Point mutations in a minibinder against a phage baseplate wedge subunit

The target is a baseplate wedge subunit from Caudoviricetes, possibly a single domain of it.

Target sequence: MIFTSFLPIEYAGHPTADIFHNFKMYVDQASKDLILRDYMIEGSDRPELVSWKLYNDSQYYWVLLMLNAIYDPYHGWIKSQEAVHQSSEYRYKETGGVYHTAYHINDRGKRYYNLYEDDRFPGHWYDKSDHAKEFLQYKGTLVPVSIIEDELNKNEQKRIIKIIAPGDINSFISSLRRIIGSIK

Starting binder sequence: GDDDEYSSRFQIDILIAMLDDLMRDVDDKDVLKALKNIFEELMKADPGLTEEQRRSIQNKIRILDEMEKQ

All structures and binding outcomes here are computed predictions, with no measured affinities behind them.

Swapped into the starting binder, D3->E and I14->R are predicted to impair binding severely. Position 3 makes no stable contact either way, whereas I14, on the binder's first helix, lies against target F20, W62, L65 and M66. Of these, arginine retains only F20, reaching instead to the backbone of target I70 and Y71, and the binder shifts. A long, charged side chain probably suits this hydrophobic pocket poorly.

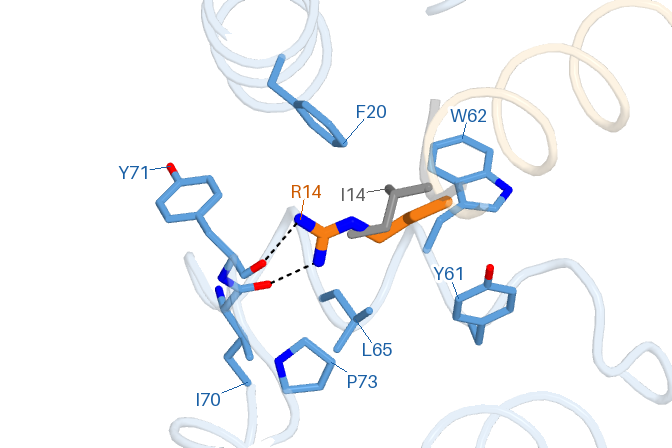
I14->R near target F20, W62, L65, I70 and Y71, with the old side chain gray, the new one orange and target residues blue. Throughout, dashed lines are the polar contacts of just the one model drawn; the description keeps to bonds found in a majority of the models.

For the binder carrying F10->A and L15->R, predicted association is strongly disfavored relative to the starting design. Binder F10 spans target L65, Y71, D72 and P73, but alanine reaches only P73. Arginine at 15 loses target I19 and brings a charge against target F20 and F23. The binder again shifts, and either loss of hydrophobic packing could be responsible.

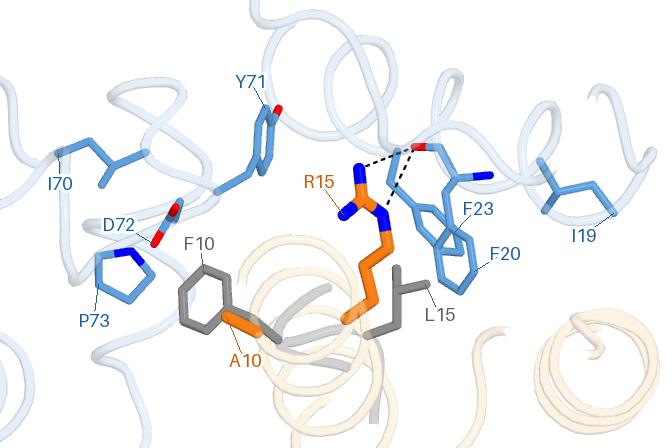
F10->A and L15->R with target I19, F20, F23, Y71, D72 and P73.

In the modelled complex, Y6->N with D21->T is an affinity-enhancing change. Asparagine gives up the tyrosine's contact with target P73 but forms a hydrogen bond to target Y74. Threonine keeps the aspartate's hydrogen bond to target W62 and its packing against Y60 and W62. Holding that bond without burying a charge may be the advantage, although the two mutations are not separated. This mutant becomes the working design.

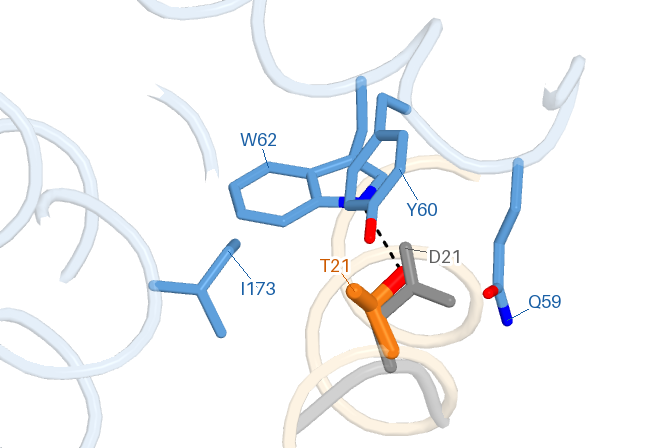
D21->T beside target Q59, Y60 and W62.

Once R24->K and E41->S are introduced, the binder is predicted to be neither tighter nor weaker. Binder R24, in the loop after the first helix, forms a salt bridge with target D57. Lysine loses it but keeps hydrogen bonds to target Q59 and, through the backbone, R177. Binder E41 only grazes target I19, so serine forfeits little. The working design stands.

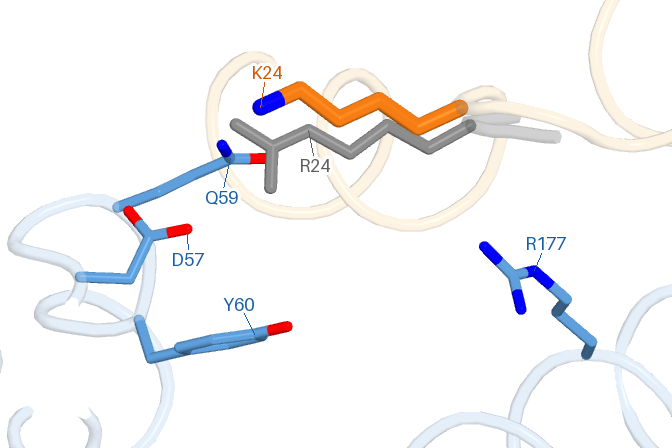
R24->K with target D57, Q59 and R177.

With Q11->M and E52->K, engagement with the target likely remains steady. Methionine keeps the glutamine's contact with target F20 and adds Y71, to no evident benefit. The charge reversal at 52, on the binder's third helix, lies outside the interface. Neither is retained.

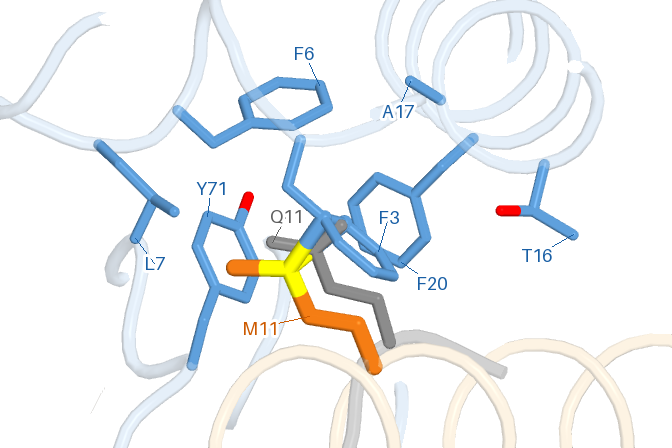
Q11->M among target T16, A17, F20 and Y71.

Placed in the working design, F10->L and D13->E do not alter predicted binding, and are set aside. Leucine touches only target P73, losing L65, I70, Y71 and D72, while either acid at 13 just brushes target Y61. The contacts do not explain why so much packing can be spared, but the result hints that L15->R contributes to the second mutant's decline.

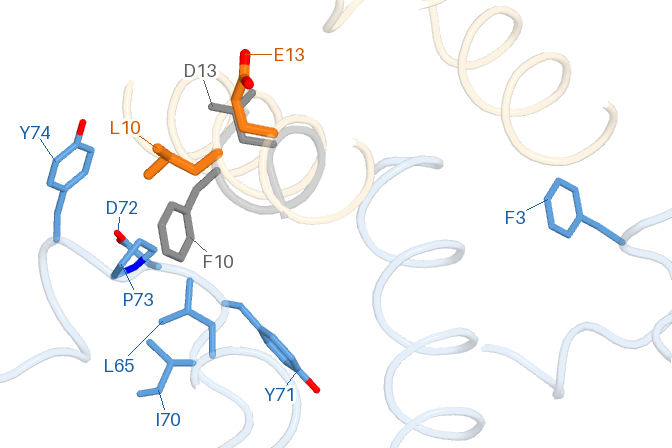
F10->L and D13->E with target L65 and I70 through Y74.

For the binder carrying R9->P and I12->Y, computed association is on par with the working design, which is kept. Neither residue at 9 holds a contact, and tyrosine only skims target T16, against which isoleucine rests. Binder N6 loses its hold on target Y74, possibly because proline disturbs the start of the helix, yet no penalty appears.

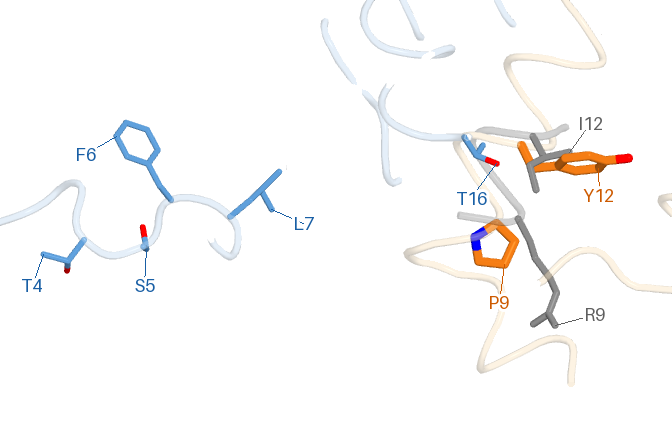
R9->P and I12->Y near target F6, L7 and T16.

The Q11->Y and I38->M pair is predicted to be affinity-neutral. Tyrosine adds packing and hydrogen bonds to the backbone at target T16 and A17. Methionine, on the binder's second helix, retains target F23 and I180 and also reaches Y26. Losses elsewhere, between binder N6 and target Y74 and between binder L22 and target R177, may offset these gains. The pair is not adopted.

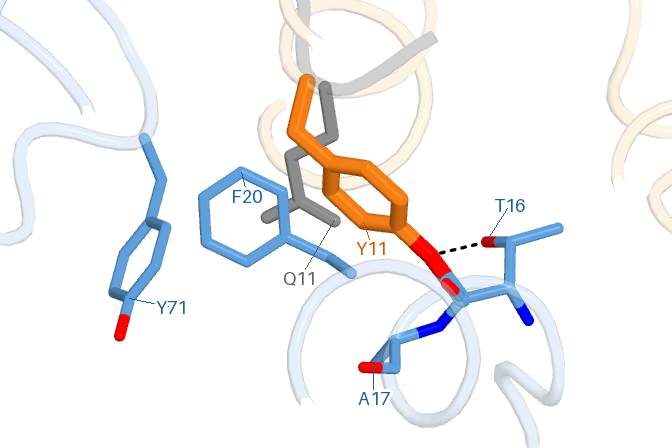
Q11->Y with target T16, A17, F20 and Y71.

Once R9->K and R24->K are in place, the modelled binder holds neither more nor less tightly, leaving the working design unchanged. Position 9 stays clear of the target, and lysine at 24 again loses the salt bridge to target D57, which therefore seems dispensable.

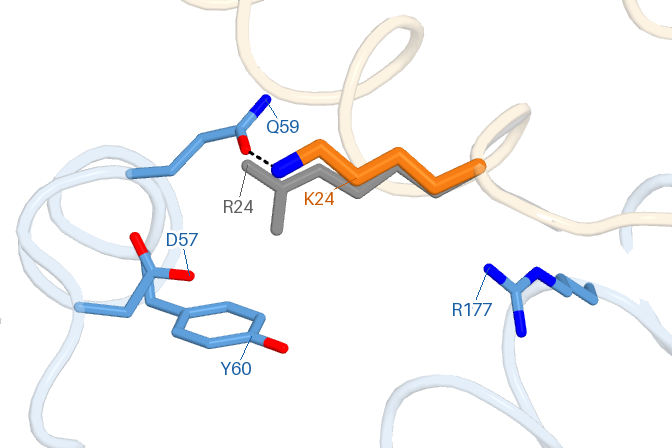
R24->K alongside target D57, Q59, Y60 and R177.

With D20->N and R24->K, predicted engagement stays level, and neither is carried forward. Asparagine loses the aspartate's marginal contact with target Q59. Lysine now loses Q59 as well as D57, leaving only the backbone hydrogen bond to target R177. The side chain at 24 appears to contribute little.

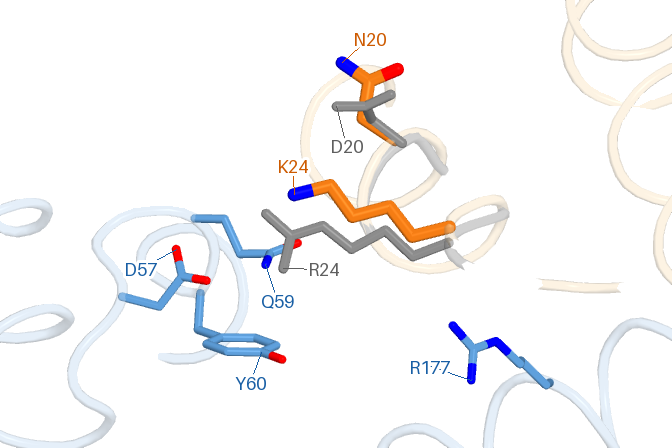
D20->N and R24->K near target D57, Q59 and R177.

Swapped into the working design, I14->T and I38->L are predicted to boost binding. Threonine keeps target F20, L65 and M66 and restores a contact with W62 that isoleucine lacks in the working design. Branched like isoleucine but smaller, it may let the helix settle closer, and binder S8 and Q11 do gain contacts with target T16. Leucine lies against the same target F23 and I180 as its predecessor. The gain cannot be assigned to either mutation alone, and both enter the working design.

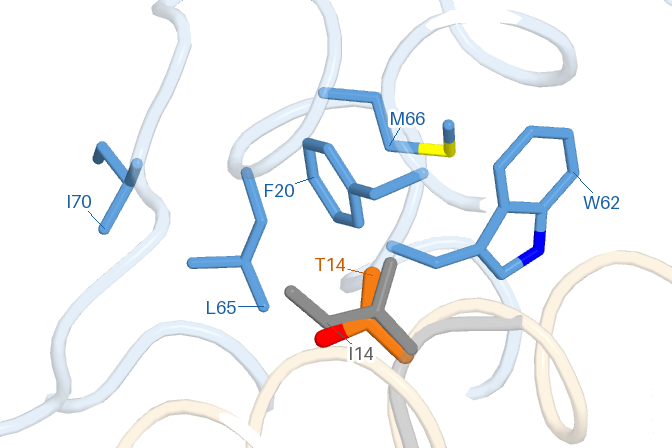
I14->T among target F20, W62, L65 and M66.

For the binder carrying S7->D and L38->F, predicted association is disfavored relative to the working design. Serine lightly touches target Y71 and D72, so aspartate sets one negative charge beside another. Phenylalanine keeps target F23 and I180 but is bulkier and more rigid than the aliphatic residues tolerated at 38. Binder S8 and Q11 also lose packing against target T16. Repulsion, crowding or both may be at work, and the mutant is dropped.

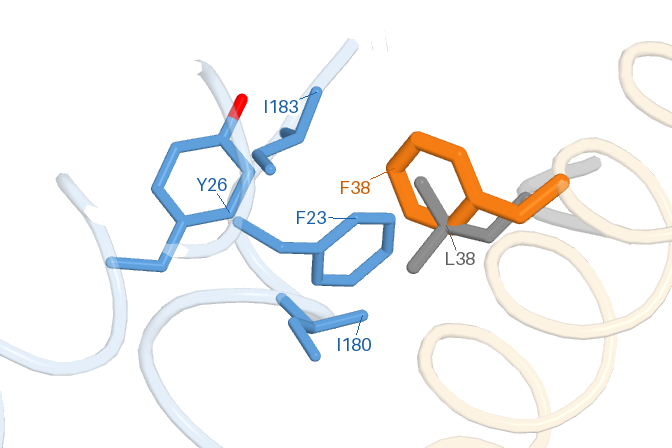
L38->F with target F23, Y26 and I180.

In the modelled complex, L19->M with L22->I is an affinity-reducing change. Methionine preserves the contact with target F23. Isoleucine keeps target L176 and I180 but exchanges I173 for R177, and binder S8 and Q11 come away from target T16. Branching nearer the backbone at 22 may alter how the helix sits, though methionine could share the blame. Both leucines stay.

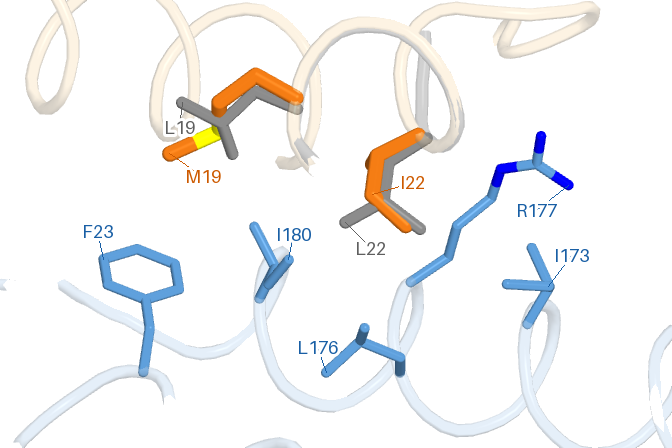
L19->M and L22->I with target F23, I173, L176, R177 and I180.

Once K44->Y and D46->W are introduced, the design is predicted to be a weaker binder. The original residues, at the end of the second helix and in the following loop, are only in glancing contact with the target around A12. Tyrosine finds no partner, and tryptophan merely grazes target L7, T16 and F20. Meanwhile binder L15, M18 and L19 lose target M66, V27 and F23, respectively, suggesting that bulk at the rim disturbs central packing. The mutant is discarded.

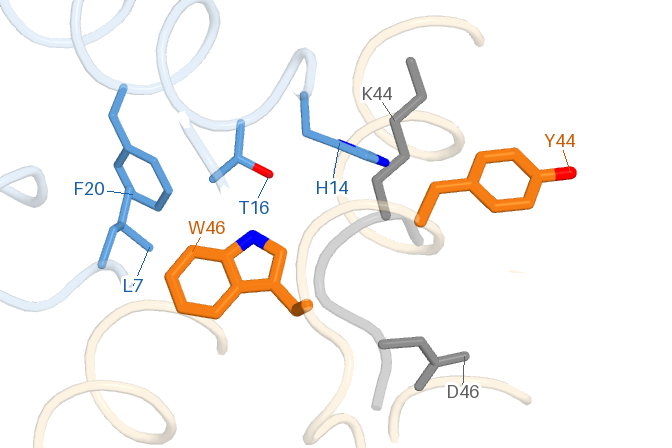
K44->Y and D46->W near target L7, H14, T16 and F20, with the old binder overlaid on the new pose.

With A17->S and K44->H, engagement likely remains steady. Serine keeps the alanine's packing against target Y61 and W62 and adds a hydrogen bond to Y61. Histidine, where lysine makes only slight contact, forms a backbone hydrogen bond with target H14. Such bonds may do little more than replace those to water, and the working design is retained.

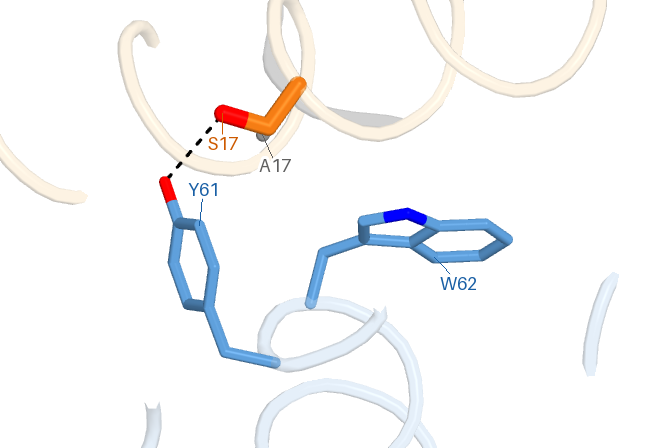
A17->S beside target Y61 and W62.

Placed in the working design, T14->Q and A45->H are predicted to impair binding. Glutamine loses target W62 and M66 and hydrogen-bonds to the backbone of target I70, much as arginine does, while binder F10 loses target L65 and Y71. Histidine, like alanine, only skirts the surface around target T16. The likelier cause is a long polar side chain reaching out of the pocket, and neither mutation is kept.

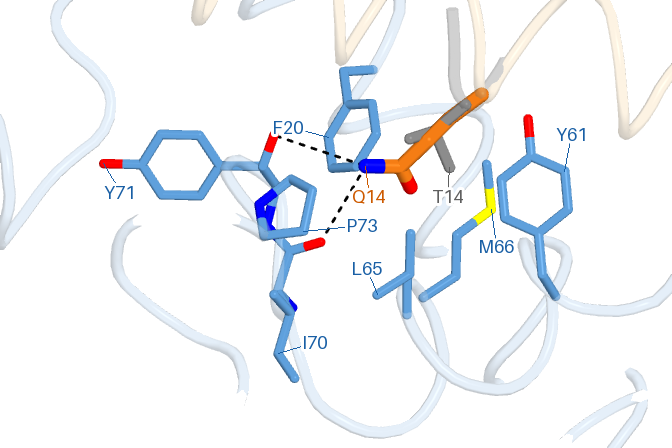
T14->Q with target F20, L65, M66, I70 and Y71.

The best design overall carries Y6->N, I14->T, D21->T and I38->L. It is predicted to bind better than the starting design, through a confidently modelled interface.

Final binder sequence: GDDDENSSRFQIDTLIAMLDTLMRDVDDKDVLKALKNLFEELMKADPGLTEEQRRSIQNKIRILDEMEKQ

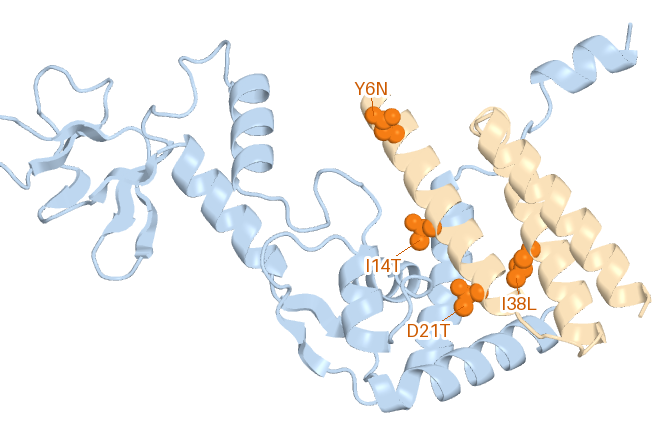
The final complex, with the target pale blue, the binder pale orange and side chains that differ from the start as orange spheres.

The predictions favor a binder whose first helix covers the target's hydrophobic surface around F20, F23, W62, L65 and M66. Binder position 14 does best with a compact, branched side chain such as threonine, and 21 suits a small neutral residue that hydrogen-bonds to target W62. Leucines at 15, 19 and 22, with the unvaried M18, supply nonpolar packing that extends to target L176 and I180, and an aliphatic residue at 38 bridges target F23 and I180. Binder positions 9, 11 and 24 are permissive, 10 accepts leucine, and added contacts alone promise little. Although each was tried only alongside another mutation, the features to avoid appear to be long polar or charged residues at 14 and 15, an acid facing target D72, isoleucine at 22, and large aromatics at 38, 44 and 46.